A phenylalanine near the C-terminus of the target, a rubredoxin-like domain-containing protein, is the landmark of this binding site. It sits on a strand that pairs with a 69-residue minibinder, and several binder side chains gather around its ring. All structures here, and all effects on binding, are computed rather than measured.

Target sequence: MAQANRYICGSCGKAIVAWSDGNPYYIDNAGKKQYAHHPDHEKLDMCIGNDGEHMCLKCGAEFMVDSRTPIKACPKCAAREIADTCDLEGKRCPSCKSGVFECDTDYFCIS

Starting binder: GIRIEYNLSDDLRVIARLEKGRRFYDVYYRFKGKFYHDIVEIPKDISPKFVIFMFEGEVYEFPNELNQN

That phenylalanine is target Phe108. In binder strand 5, Ile52 and Met54 form backbone hydrogen bonds with the segment running from it to target Ile110. Binder strands 3 and 4 meet a second patch, made of target Met1 and His38 through His41. Below, target residues are marked as such, and all others belong to the binder. Each variant is built on the running best and compared with it.

D45R changes a loop aspartate that lies close to the like-charged target Glu89. Predicted binding is greatly improved, and this variant becomes the running best. Arg45 forms a salt bridge with that glutamate, so the gain probably comes from turning repulsion into attraction.

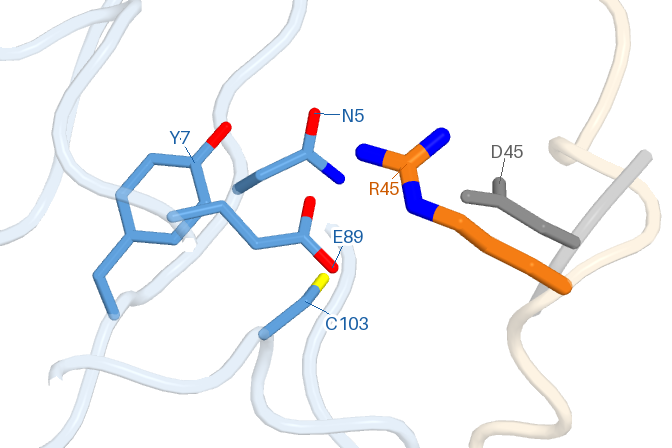
D45R, with the old side chain in gray, the new one in orange, and target Asn5, Tyr7, Glu89 and Cys103 in blue. These views use one predicted model apiece and draw its polar contacts as dashes; only those that persist from model to model count as bonds in the text.

Y25E replaces a strand 3 tyrosine that rests against target Ile110. The predicted effect is strongly negative, so Tyr25 stays. The binder can no longer be placed reliably, leaving no new contacts to read, but a carboxylate is presumably a poor neighbor for a hydrophobic side chain.

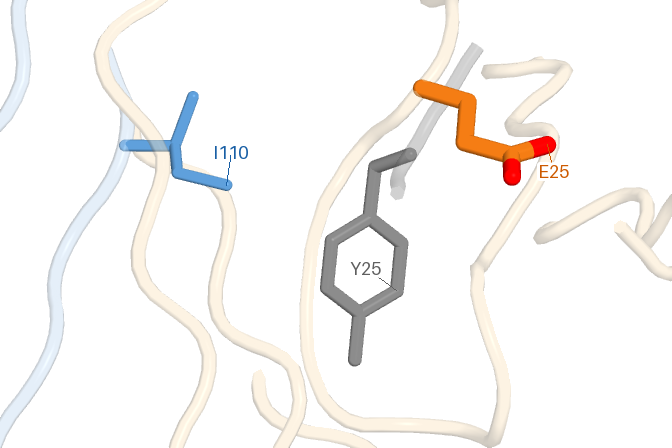
Y25E beside target Ile110, laid onto the earlier design's pose.

Y25T+E56M changes the same tyrosine along with Glu56, a loop residue touching target Pro39. Predicted binding is sharply reduced, and neither mutation is kept. No dependable complex emerges. Threonine may be too small and polar to cover target Ile110, though its effect cannot be separated from that of Met56.

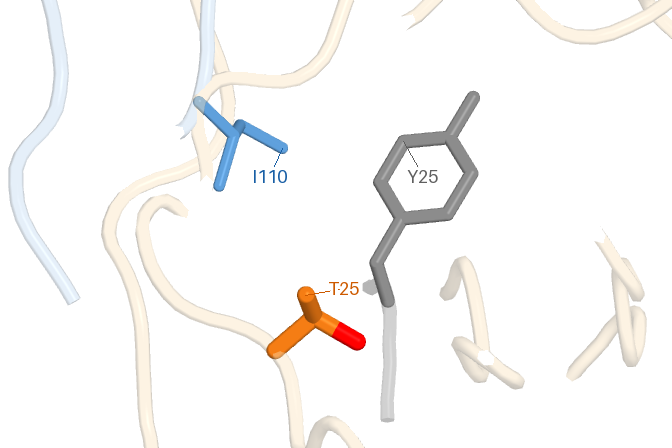
Y25T near target Ile110, overlaid on the earlier pose.

K32M removes the charge of a loop lysine that forms a salt bridge with target Asp40. Predicted binding is essentially unchanged, and the running best keeps Lys32. Methionine finds no lasting contact with the target, which suggests that the bridge contributes little. Charge pairs can be weak when water competes for both partners.

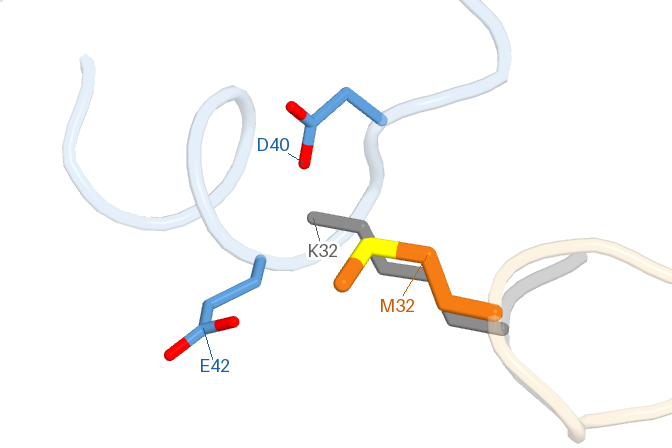
K32M with target Asp40 and Glu42.

Y25Q puts a neutral amide in place of the ring lying against target Ile110. The predicted effect is large and negative, and the variant is set aside. Its binding geometry is uncertain. Since glutamine is uncharged, the likelier common problem at position 25 is loss of nonpolar surface, whether that surface serves the interface or the binder's own fold.

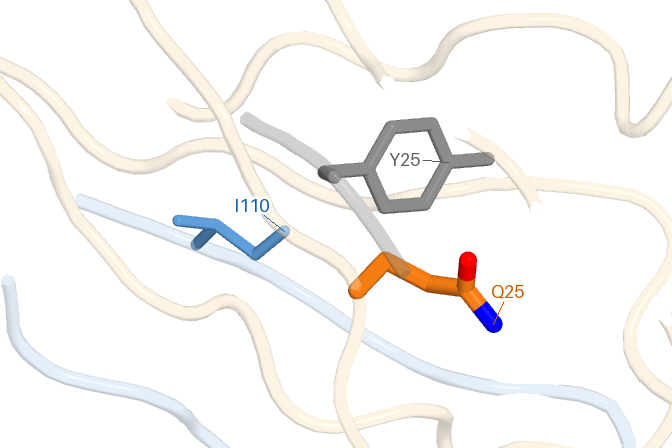
Y25Q next to target Ile110, placed on the earlier pose.

P48D alters a loop proline nestled against target Asp106, Tyr107 and Phe108. Predicted binding is greatly reduced, so the proline remains. The prediction settles on no trustworthy arrangement. Aspartate would bring negative charge near target Asp106 and loosen a backbone that proline restrains, and either could matter.

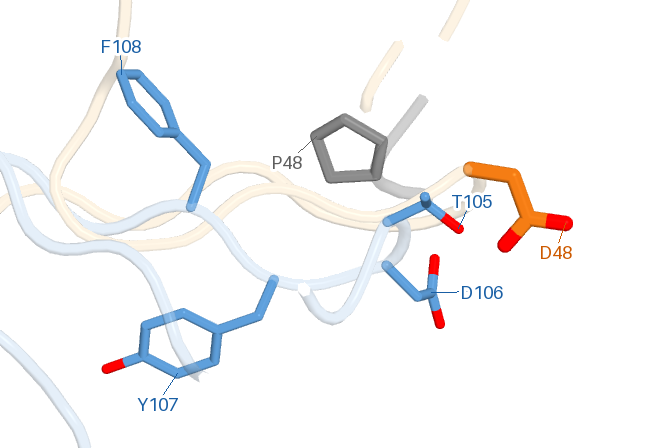
P48D on the earlier pose, with target Thr105 through Phe108.

F53V shrinks a strand 5 residue that contacts target Ile110. Predicted binding is improved, and the mutation is carried forward. Val53 keeps that contact, while Tyr25 now reaches target Phe108. Valine favors strand conformations, and its smaller size may let the surrounding side chains fit more closely.

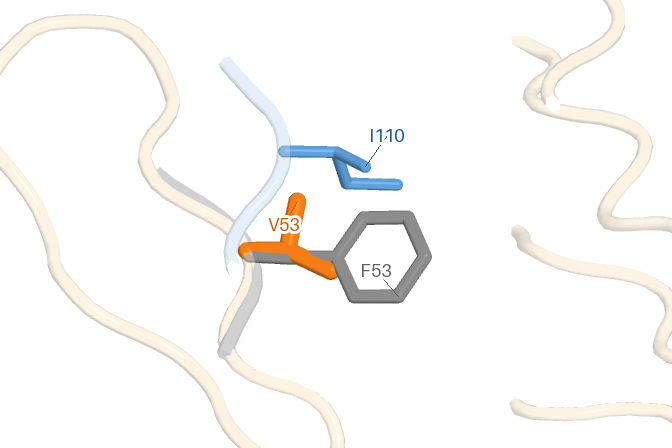
F53V against target Ile110.

V51A trims another strand 5 residue, one that only grazes target Phe108. This leaves predicted binding about the same, and Val51 is retained. Alanine grazes the ring too, while the contacts of Val40 with target Phe108 and of Pro48 with target Tyr107 lapse. The side chain at position 51 seems to bear little load.

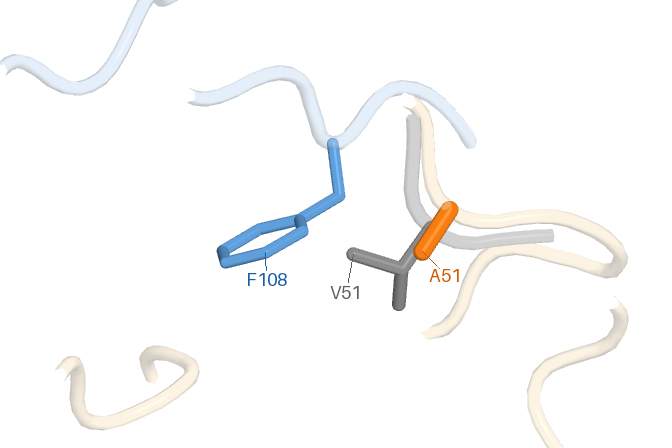
V51A beside target Phe108.

P43K exchanges a loop proline that leans on target Phe108. The predicted effect is roughly neutral, and the running best stands. Lys43 has no consistent target partner, but Tyr29 picks up a contact with target Met1. The proline's contact is apparently dispensable, or its loss is offset.

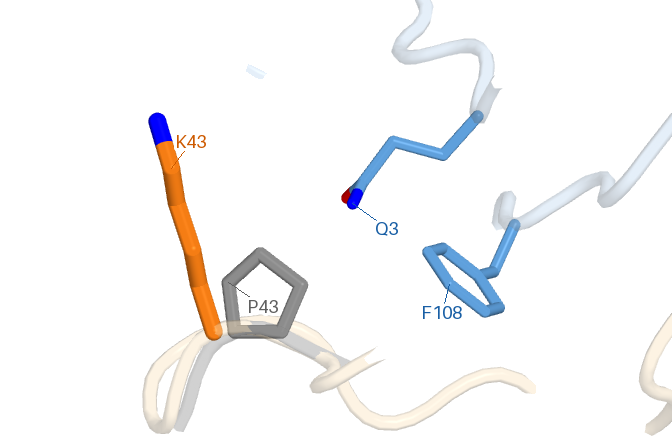
P43K with target Gln3 and Phe108.

F31S+R45V changes two separate spots. Phe31, in strand 3, covers target Pro39 and Asp40, while Arg45 pairs with target Glu89 and lies against target Cys103. Predicted binding is reduced, and the pair is dropped. Ser31 touches only target Pro39, Val45 merely brushes target Thr105, and Tyr25 loses target Phe108. The missing salt bridge and the missing aromatic cover may both contribute.

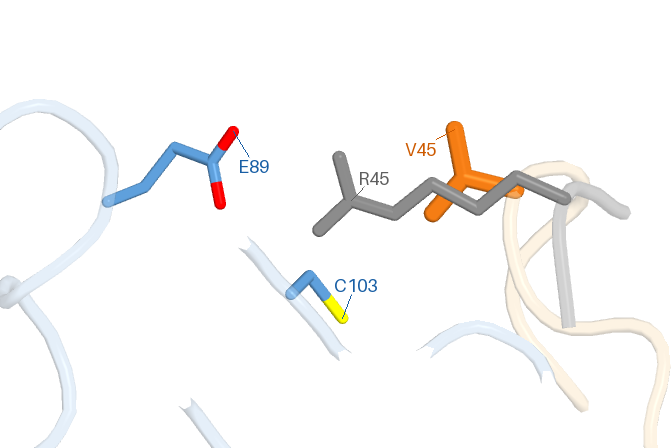
R45V with target Glu89 and Cys103.

Y25L+E56V replaces the tyrosine, now resting on target Phe108, and the glutamate, now only skimming target Pro39. The predicted effect is positive, and both mutations join the running best. Val56 makes fuller contact with that proline, while Leu25 lightly touches target Phe108 and Ile110. Val40 loses target Ile110, and Pro48 loses target Tyr107. Leucine plausibly preserves the nonpolar character that glutamate, threonine and glutamine lack, and valine suits a proline ring, but neither mutation can be credited alone.

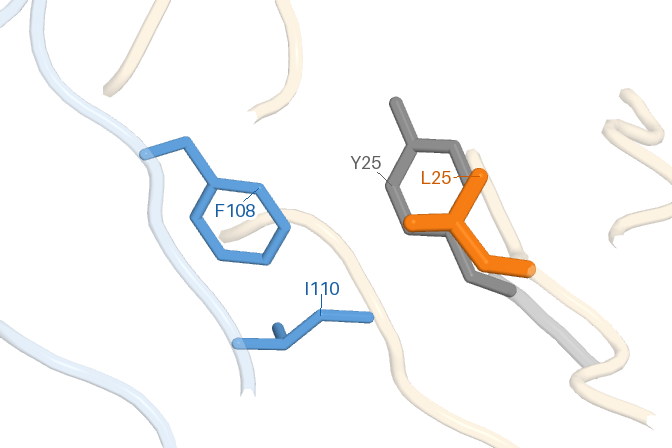
Y25L near target Phe108 and Ile110.

F31L+V40L swaps the ring over target Pro39 and Asp40 and enlarges a strand 4 valine touching target Gln3 and Phe108. Predicted binding is greatly reduced, so both old residues stay. Leu31 retains only target Pro39, and Leu40 meets target Met1 and Ile110 instead. Tyr29 no longer lies against target His38, Lys32 loses its salt bridge, and Val56 leaves target Pro39. The second patch appears to loosen as a whole, and either mutation could be responsible.

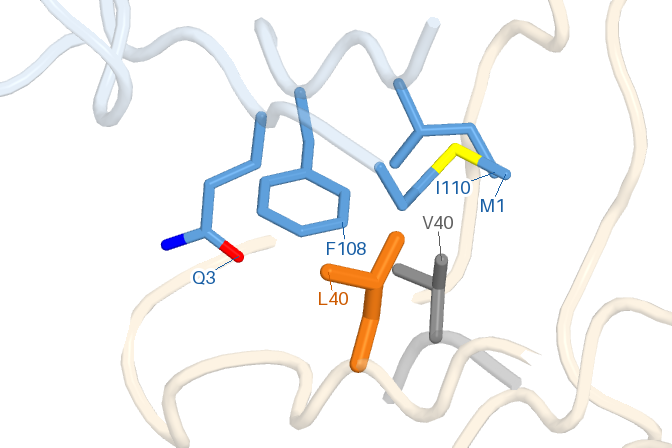
V40L among target Met1, Gln3, Phe108 and Ile110.

I46Y puts an aromatic ring at a loop position contacting target Thr105. The predicted effect is strongly negative, and Ile46 is kept. Yet Tyr46 hydrogen-bonds to target Gln3 and Asn5 and touches target Cys103, Thr105 and Phe108, while Val40, Ile52 and Met54 also gain contacts. Against this, Asp38 loses its hydrogen bond to the backbone of target Met1, Val40 leaves target Gln3, and Pro48 leaves target Asp106. The contacts do not readily explain so large a drop, although the bulky ring may shift how the binder sits.

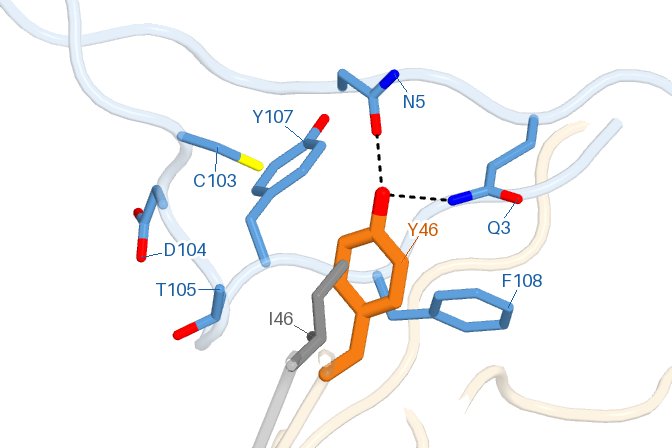
I46Y with nearby target residues, including Gln3, Asn5, Cys103, Thr105 and Phe108.

P43Y returns to the proline leaning on target Phe108. Predicted binding is sharply reduced, and the mutation is discarded. The binder's placement becomes unreliable. Because lysine is tolerated here, the likely cause is tyrosine's rigid bulk more than the absence of proline.

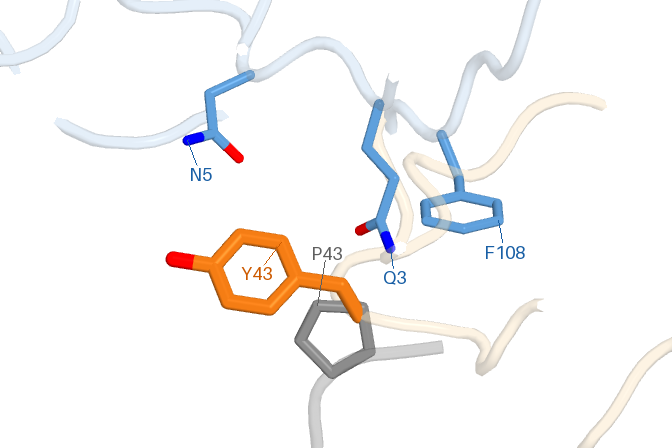
P43Y overlaid on the earlier pose, with target Gln3, Asn5 and Phe108.

V40L+I46L substitutes leucine for both the valine touching target Gln3 and Phe108 and the isoleucine touching target Thr105. The predicted effect is large and negative, leaving the running best as it is. There is no credible complex to inspect. Both old residues branch at the beta carbon and leucine does not, so shape may matter here, although neither mutation is tested alone.

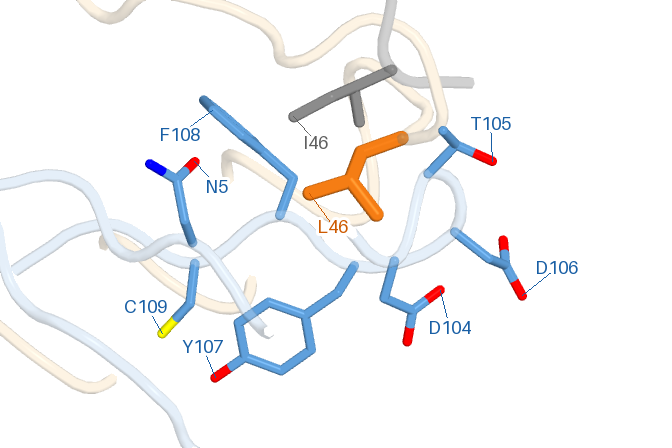
I46L on the earlier pose, with target Asn5 and Asp104 through Cys109.

S47R lengthens a loop residue whose backbone hydrogen-bonds to that of target Thr105. Predicted binding is improved, and Arg47 enters the running best. It makes the same backbone bond and nothing new, so the contacts leave the gain unexplained. Longer-range attraction to target Asp104 and Asp106 is one possibility.

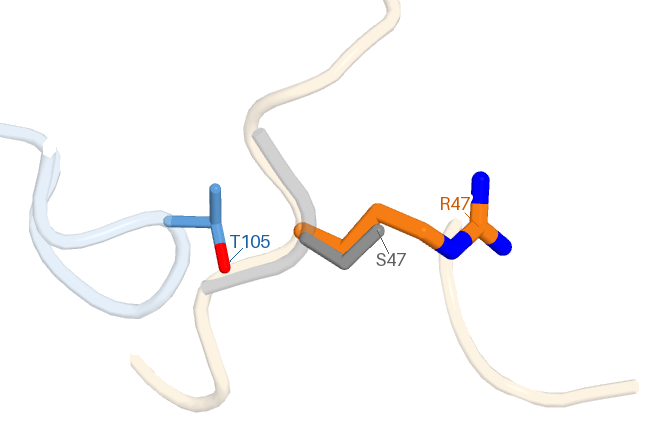
S47R beside target Thr105.

E41L+P48I changes a strand 4 glutamate at the fringe of target Gln3 and Phe108, together with the proline against target Asp106 and Phe108. Predicted binding is greatly reduced, and neither mutation is adopted. The complex cannot be modelled with confidence. Taken with P48D, this suggests a need for proline at position 48, though Leu41 may share the blame.

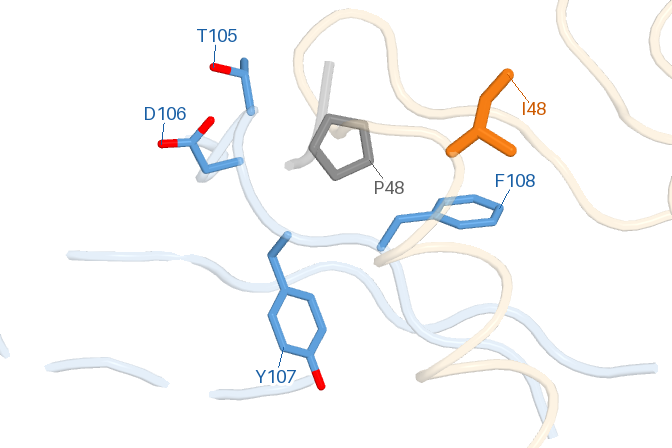
P48I laid onto the earlier pose, with target Thr105 through Phe108.

The best design overall is Y25L+D45R+S47R+F53V+E56V. Its predicted binding is greatly improved over the start, and its interface is modelled with confidence.

Final binder: GIRIEYNLSDDLRVIARLEKGRRFLDVYYRFKGKFYHDIVEIPKRIRPKFVIVMFVGEVYEFPNELNQN

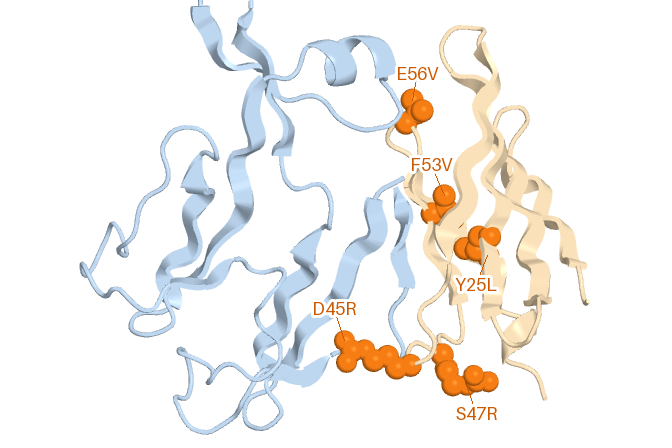
The whole final complex, with the target in pale blue, the binder in pale orange and the side chains that differ from the start as orange spheres.

The predictions favor a binder that pairs with the target's C-terminal strand through the backbones of Ile52 and Met54 and surrounds it with nonpolar side chains. Leu25, Ile42, Ile46 and Pro48 gather around target Phe108, and a compact Val53 meets target Ile110. At the second patch, Tyr29 and Asp38 supply hydrogen bonds, while an aromatic Phe31 and a small, hydrophobic Val56 cover target Pro39, although those two positions are varied only in double mutants. Arginine is favored at position 45, opposite target Glu89, and at position 47. Positions 32 and 51 look more forgiving.

The predictions disfavor an acid at position 45, polar replacements at 25, tyrosine at 43 or 46, and loss of the proline at 48. They also disfavor leucine at 40 combined with leucine at 31 or 46, so this target appears to need side chains of a particular shape as well as hydrophobic ones.